Researcher: Which surface does this minibinder cover on FlgN, the flagellar biosynthesis protein from Gammaproteobacteria?

The target sequence is MINPQQQMSFVRIVQTETELTQQLFNLLRQEFELLKSPPSKKLEELLAQKQQQLQQIEQSAIQHNQLLASLGFTPDRKGTEAFIQQSPDNAQLQEQWNKFTSLLEACQKQNEINGGAVQLNQHQVAHALDVLRGFANSDKTYGPGGESRPTSSSKSLGKA

The starting binder is MQETIDDLMRRNREIEREDKEVLRRIAEAPPGSLGEPLELASEPNRLRLEIYEVYLEMREAPKAVGGEALEAVDAVMAGQ

In silico complex, binder last:
Amino acid sequence: MINPQQQMSFVRIVQTETELTQQLFNLLRQEFELLKSPPSKKLEELLAQKQQQLQQIEQSAIQHNQLLASLGFTPDRKGTEAFIQQSPDNAQLQEQWNKFTSLLEACQKQNEINGGAVQLNQHQVAHALDVLRGFANSDKTYGPGGESRPTSSSKSLGKA
Amino acid sequence: MQETIDDLMRRNREIEREDKEVLRRIAEAPPGSLGEPLELASEPNRLRLEIYEVYLEMREAPKAVGGEALEAVDAVMAGQ
């Protein structure tokens, strides 16, 4: 049922998906390293690169699913595995497919790790904003005409 | 300046809520086409760009308030 030209098309698509996903994994790891420090211009640039990478992977996945649909397979993982099992070189195709899906799983796990680091940064940002608000309120509340001086303040106003 | 700080606090809470909801959707998503897991990854990436923007604006606010505020913010961000 599956001919050599169809197998070749599948191999090329999966190889492309694998290469793009490897690049995404590398970007995800670089993201994690940058998240260990306060955000920088490098992080902004990396996130823009990651967005472009995700768009390329999406286009490759569309081509993958179009191939499956054109051959009567469901455009999903079940359809992919059915395609592989009906192919003469199924063991080799399965190996390439497993390499790709293992890499996708690695990306998912790294993305979850990065998300945890981002959440920790957000909590620190919230705390820093609270501190900043305290400084801003203190200046406003204690203005020259202020009526209510905080009784818990250790600040000396020092005017004789 | 307090209006700016309050706006940043509001934006940070909204982004945090959206990020947690996206992560929940990812964890609960049924297996589907090859594209579904990657599409969900794109939304978290956009949210992380928004977090970066809030952080940069927060870093600029202490410069208008004074050096003591900047030192306090730096200490919090360093985990001290």
């Amino acid at each position: 049922m599956i001919n050599p030209q169809q197998q070749m098309s599948f191999v090329r698509i999966v190889q492309t998906e694998t290469e793009l996903t490897q690049q995404l994994f590398n970007l995800l790891r670089q993201e994690f390293e940058l998240l260990k420090s306060p955000p920088s211009k490098k992080l902004e640039e990396l996130l823009a690169q990651k967005q472009q990478q995700l768009q390329q992977i999406e286009q490759s996945a569309i081509q993958h699913n179009q191939l499956l649909a054109s051959l009567g397979f469901t455009p999903d993982r079940k359809g992919t595995e059915a395609f592989i099992q009906q192919s003469p070189d199924n063991a080799q195709l399965q190996e390439q497919w497993n390499k790709f899906t293992s890499l996708l799983e690695a990306c998912q796990k790294q993305n979850e790790i990065n998300g945890g680091a981002v959440q920790l940064n957000q909590h620190q940002v919230a705390h820093a904003l609270d501190v900043l608000r305290g400084f801003a309120n203190s200046d406003k509340t204690y203005g020259p005409g202020g009526e209510s001086r905080p009784t818990s303040s250790s600040k000396s106003l020092g005017k004789a | 300046m307090q209006e700016t700080i309050d706006d940043l606090m509001r934006r940070n809470r909204e982004i945090e809520r959206e990020d947690k909801e996206v992560l929940r959707r990812i964890a609960e998503a049924p297996p589907g086409s090859l594209g579904e897991p990657l599409e969900l990854a794109s939304e978290p990436n956009r949210l992380r760009l928004e977090i970066y923007e809030v952080y940069l604006e927060m870093r600029e606010a202490p410069k208008a308030v004074g050096g003591e505020a900047l030192e306090a913010v730096d200490a919090v961000m360093a985990g001290q």

Modeller: Its three helices cover a mostly helical surface, including the target's stretch from N111 to N137, the face around L47 and K50, and the loop at P39. All structures and effects here are computed by predicting each variant's complex and comparing the interfaces, so nothing is measured.

Researcher: What does I5F do in the opening round?

Modeller: It is predicted to be harmful. In binder helix 1, I5 rests against the target's L132 and R133. With phenylalanine, the binder cannot be placed reliably, so there are no new contacts to interpret, though the ring may be too bulky. The starting design remains the parent sequence, the best so far and the base for the next mutation.

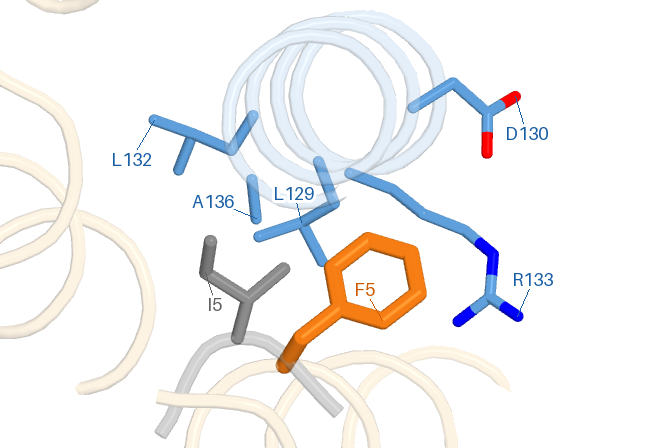
I5F near target L129, L132 and R133, with the old side chain gray, the new one orange and target residues blue. Dashes in these pictures mark polar contacts in a single prediction; only those that persist from model to model count as bonds in the text.

Researcher: And P44L together with R48S?

Modeller: Predicted binding is much stronger, and both mutations enter the parent sequence. In binder helix 2, P44 has no stable partner, whereas leucine reaches the target's G115. Binder R48 forms a salt bridge with target E31 and hydrogen bonds with N111, but lies near the positive K50. Serine gives these up and keeps the contact with target L47.

Removing proline may steady the helix, and removing arginine may relieve crowding or repulsion. Since they change together, neither can take the credit alone.

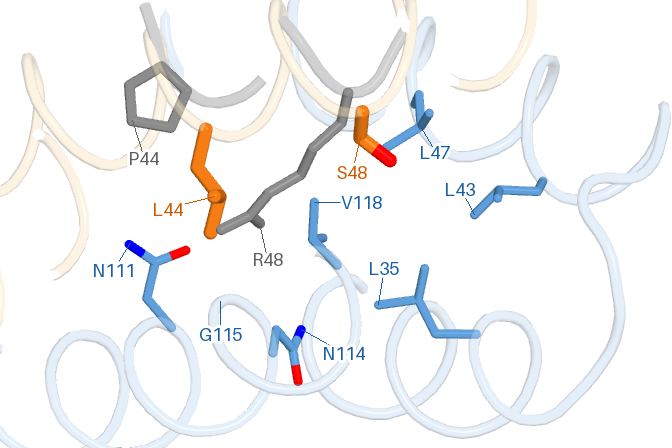
P44L and R48S near target L47, N111, G115 and V118.

Researcher: What if that new leucine changes again, with L44F?

Modeller: That weakens predicted binding, so leucine stays. The ring touches the target's N111 as well as G115, but binder L23, L34 and Y55 lose contacts elsewhere. Glycine lets a neighbouring helix approach closely, and leucine may fill that space without shifting the binder as a ring might.

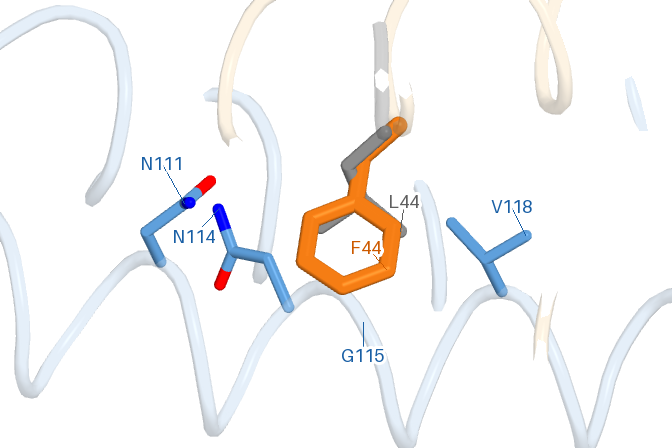
L44F beside target N111, G115 and V118.

Researcher: How does L34I fare?

Modeller: It is predicted to be harmless, but brings no gain and is not kept. This helix 2 side chain stays against target L104 and trades F100 for W97, while binder G32 loses a backbone hydrogen bond to target Q108. Either isomer seems to suit this hydrophobic patch.

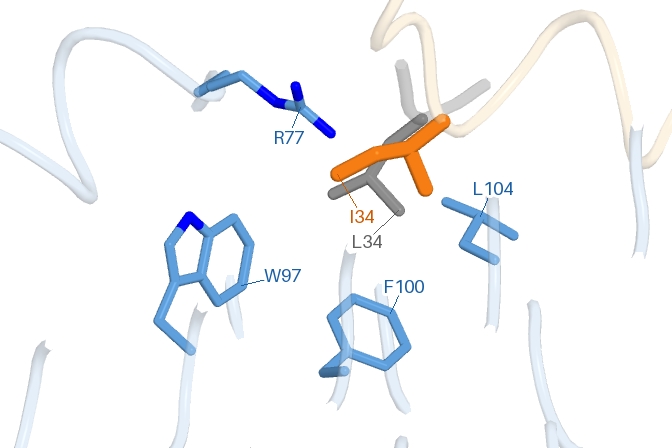
L34I among target W97, F100 and L104.

Researcher: What about N12L, in helix 1?

Modeller: Predicted binding is about the same, and the parent sequence stands. Asparagine's side chain hydrogen bonds to the backbone of target Q122. Leucine cannot, but it lies against target V125 and A126, which may compensate. The bond from the binder's own backbone to Q122 persists.

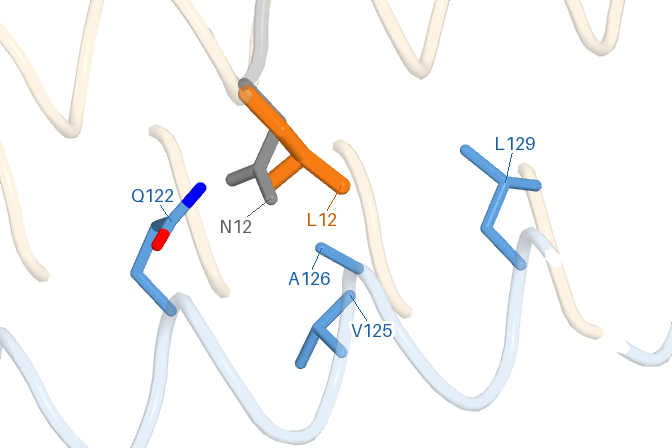
N12L facing target Q122, V125 and A126.

Researcher: What happens when N45D adds a charge to helix 2?

Modeller: Little changes in predicted binding, so N45 stays. Asparagine hydrogen bonds to target K50 and the backbone of L47. Aspartate forms a salt bridge with K50, but loses that backbone bond and sits near the target's negative E31. The gain and the costs plausibly cancel.

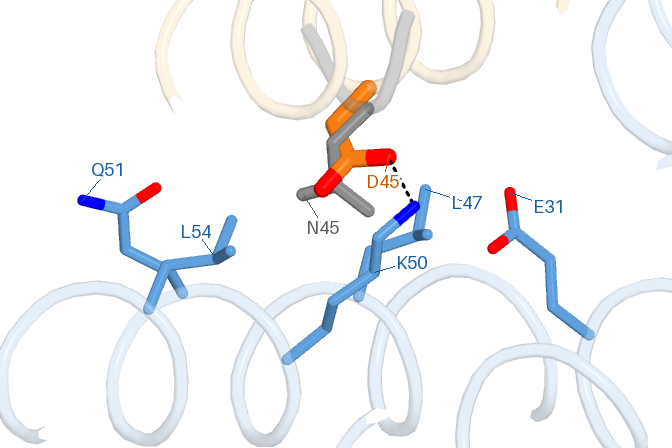
N45D near target E31, L47 and K50.

Researcher: And removing a charge with E16S?

Modeller: The mutation is predicted to be harmless and is left out. Glutamate and serine both touch target Q122 from helix 1, so this contact appears to need neither length nor charge.

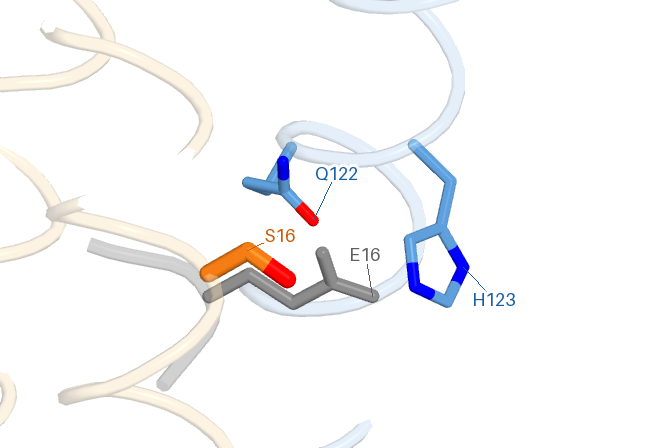
E16S beside target Q122 and H123.

Researcher: The next round pairs D19P with Y55D. What follows?

Modeller: Predicted binding is far weaker, and neither is kept. Binder P19 still touches target Q119 and adds V118, but proline lacks the amide hydrogen that a helix uses and may distort helix 1. In helix 2, Y55 covers the target's P38, P39 and V125. Aspartate loses P38 and puts a charge against nonpolar surface. Either mutation, or both, could be responsible.

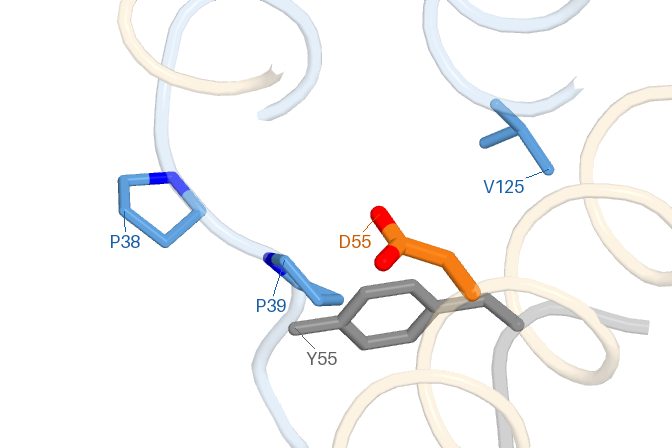
Y55D against target P38, P39 and V125.

Researcher: What does P37F do?

Modeller: It is predicted to be helpful and joins the parent sequence. Proline at this helix 2 position touches only target Q108. Phenylalanine keeps that contact and extends to L24, L104, C107 and N111. The ring probably fills a partly hydrophobic recess between target helices, and replacing proline may also favor the binder's helix.

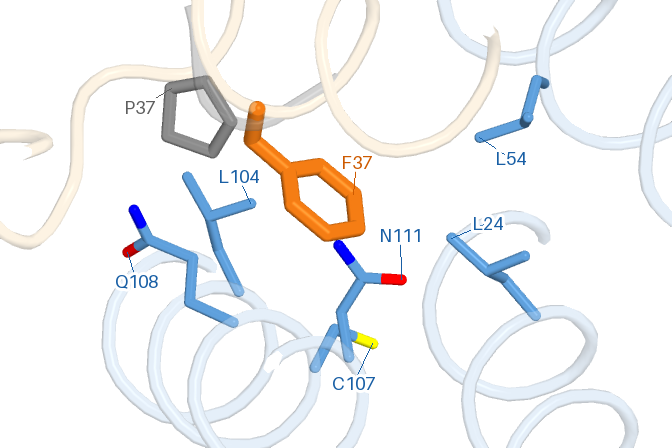
P37F among target L24, L104, C107, Q108 and N111.

Researcher: How about Y52N with A61M?

Modeller: Together they leave predicted binding essentially unchanged, and neither is carried forward. Binder Y52 spreads over target P39, S40, K41 and E44, while asparagine keeps P39 and hydrogen bonds to the S40 backbone. Further along helix 2, methionine settles against target L132, which alanine only grazes, but binder P62 loses its contact there. The pair could conceal opposing effects.

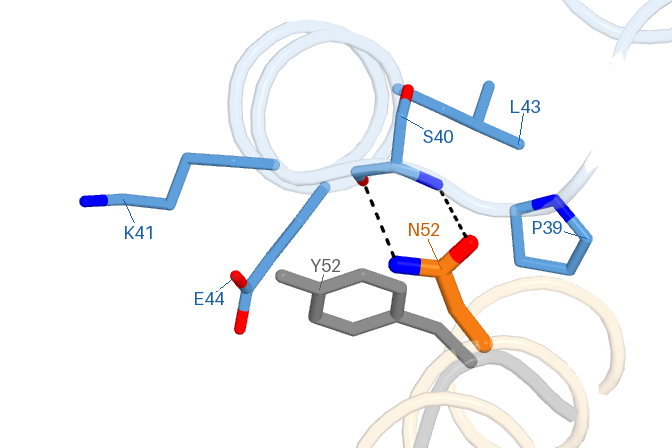
Y52N beside target P39, S40, K41 and E44.

Researcher: And V76T, in helix 3?

Modeller: It is predicted to be harmless, and the parent sequence keeps valine. Both side chains lie against target H127 and A128. Threonine has nearly the same branched shape, which may explain why its hydroxyl is tolerated.

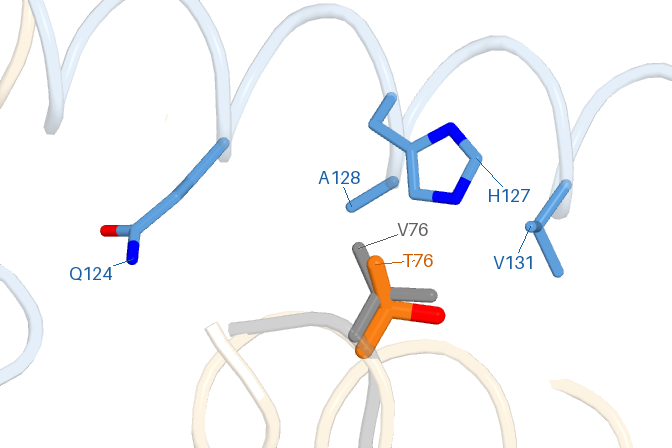
V76T next to target H127 and A128.

Researcher: What if N45D comes with N12A?

Modeller: Predicted binding holds about level, so neither is adopted. Binder A12 loses asparagine's side-chain contacts with target Q122 and L129, but its backbone still bonds to Q122. Binder D45 again sits between attraction to target K50 and repulsion from E31.

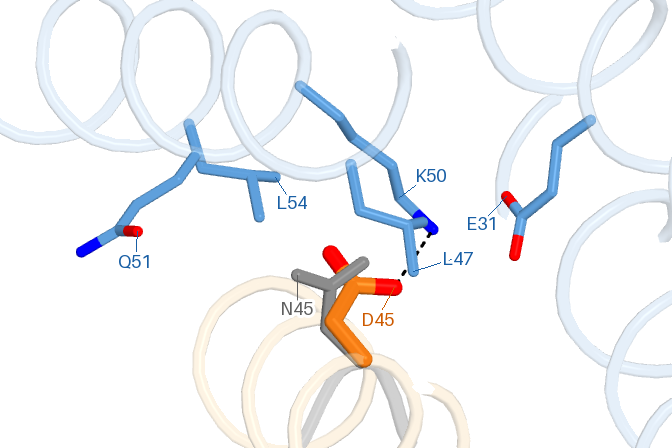
N45D with target E31, K50 and Q51 nearby.

Researcher: And N45D with L34S?

Modeller: This pair is also predicted to be harmless, with no change to the parent sequence. Serine only brushes target L104, where leucine makes fuller contact. Aspartate has the same charged neighbours as before and hydrogen bonds to target Q51. Since N45D alone is neutral in an earlier round, binder L34 probably contributes little here.

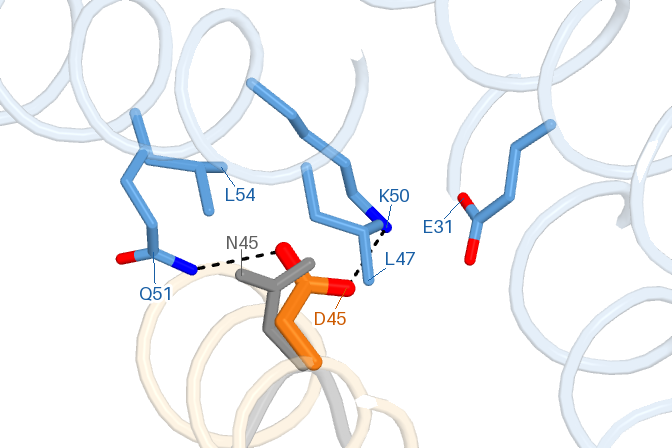
N45D facing target L47, K50 and Q51.

Researcher: What comes of P62A?

Modeller: Predicted binding is stronger, and the mutation is carried forward. Both residues touch target L132, so that contact alone does not explain the gain. Nearby, binder V65 now reaches L132 too, while target V125 gains binder N12 and loses Y55. Alanine may let this part of helix 2 take a more regular shape.

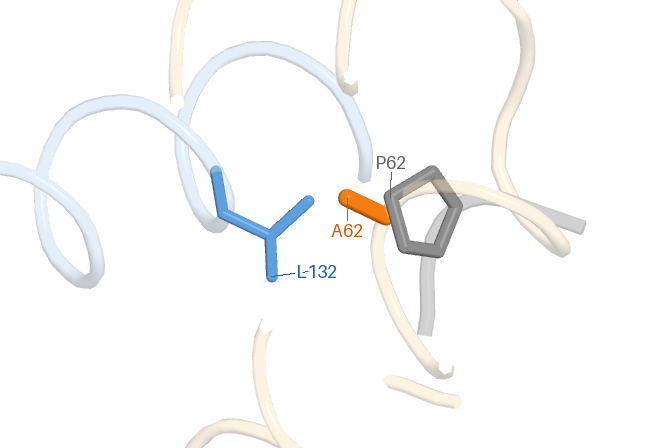
P62A beside target L132.

Researcher: How does T4I compare?

Modeller: It makes no appreciable difference to predicted binding and is not retained. Neither residue at this helix 1 position has a lasting contact with the target, so the added hydrophobic surface likely goes unused.

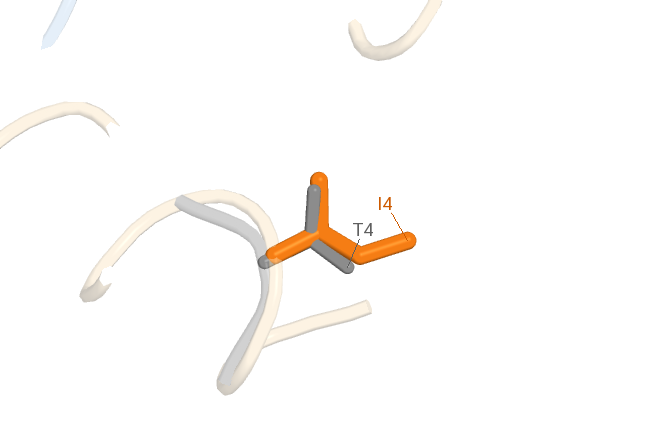
T4I, with no target residue close enough to draw.

Researcher: What about Q2E with L38I?

Modeller: Predicted binding stays much the same, and the parent sequence is unchanged. Near the binder's N terminus, a hydrogen bond to target N137 gives way to a salt bridge with K140. In helix 2, isoleucine keeps target E58 but loses I57, which binder L34 picks up. These look like roughly even exchanges.

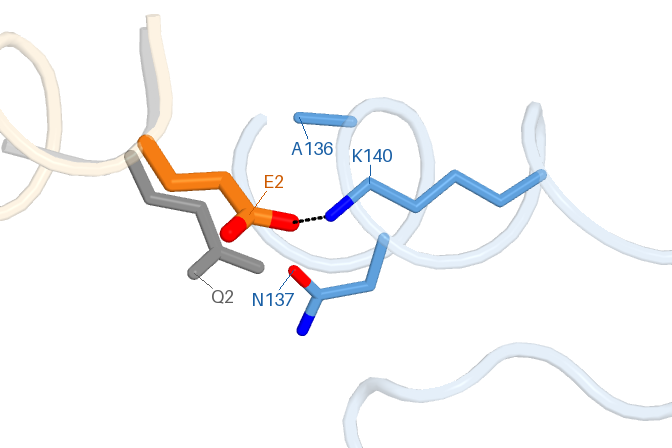
Q2E near target N137 and K140.

Researcher: And N12A on its own?

Modeller: It is predicted to be harmless, though not an improvement, so N12 stays. Alanine gives up side-chain contacts with target Q122, V125 and L129, while binder Y55 regains V125. Asparagine, leucine and alanine all keep the bond from the binder's backbone to Q122, which may be why this position is tolerant.

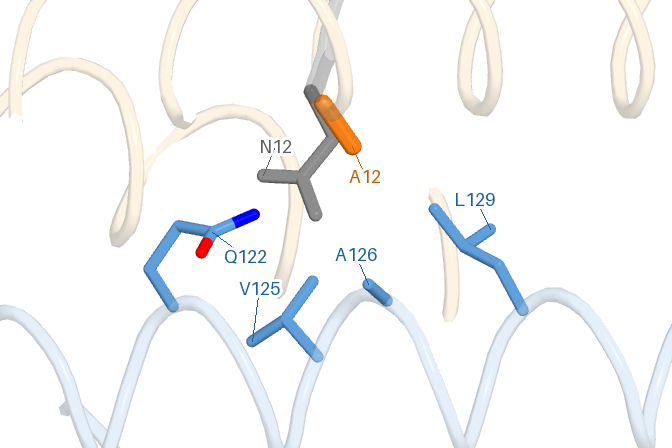
N12A opposite target Q122, V125 and L129.

Researcher: Which design ranks best overall?

Modeller: The one carrying P37F, P44L, R48S and P62A. Its predicted binding is much stronger than the starting design's, and its interface is modelled with confidence.

Its sequence is MQETIDDLMRRNREIEREDKEVLRRIAEAPPGSLGEFLELASELNRLSLEIYEVYLEMREAAKAVGGEALEAVDAVMAGQ

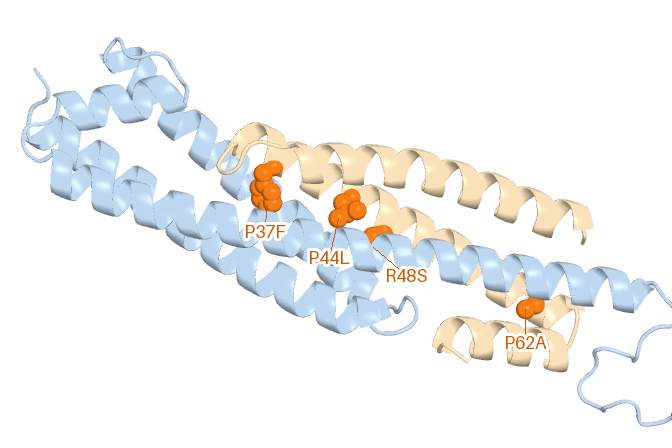
The whole final complex, with the target pale blue, the binder pale orange and side chains that differ from the start as orange spheres.

Researcher: So what does this target want from a binder?

Modeller: The predictions favor a helix 2 with well-fitted hydrophobic side chains in place of prolines. That means an aromatic ring at binder position 37 for the recess by target L24 and L104, leucine at 44 against target G115 and V118, and alanine at 62 beside target L132. A small serine at 48 is favored in combination with L44.

Nonpolar contacts carry much of the remaining modelled interface. Binder I5, M9, M58, V65 and V73 gather around target L129 and L132, and binder Y55 covers the target's P38 and P39, though of these only I5 is varied alone. Binder positions 4, 12, 16, 34, 45 and 76 tolerate the mutations tried, and the variants with new salt bridges show no net predicted gain.

The predictions argue against phenylalanine at binder positions 5 and 44, and strongly against combining a proline at 19, within helix 1, with an aspartate at 55, on the target's nonpolar loop surface.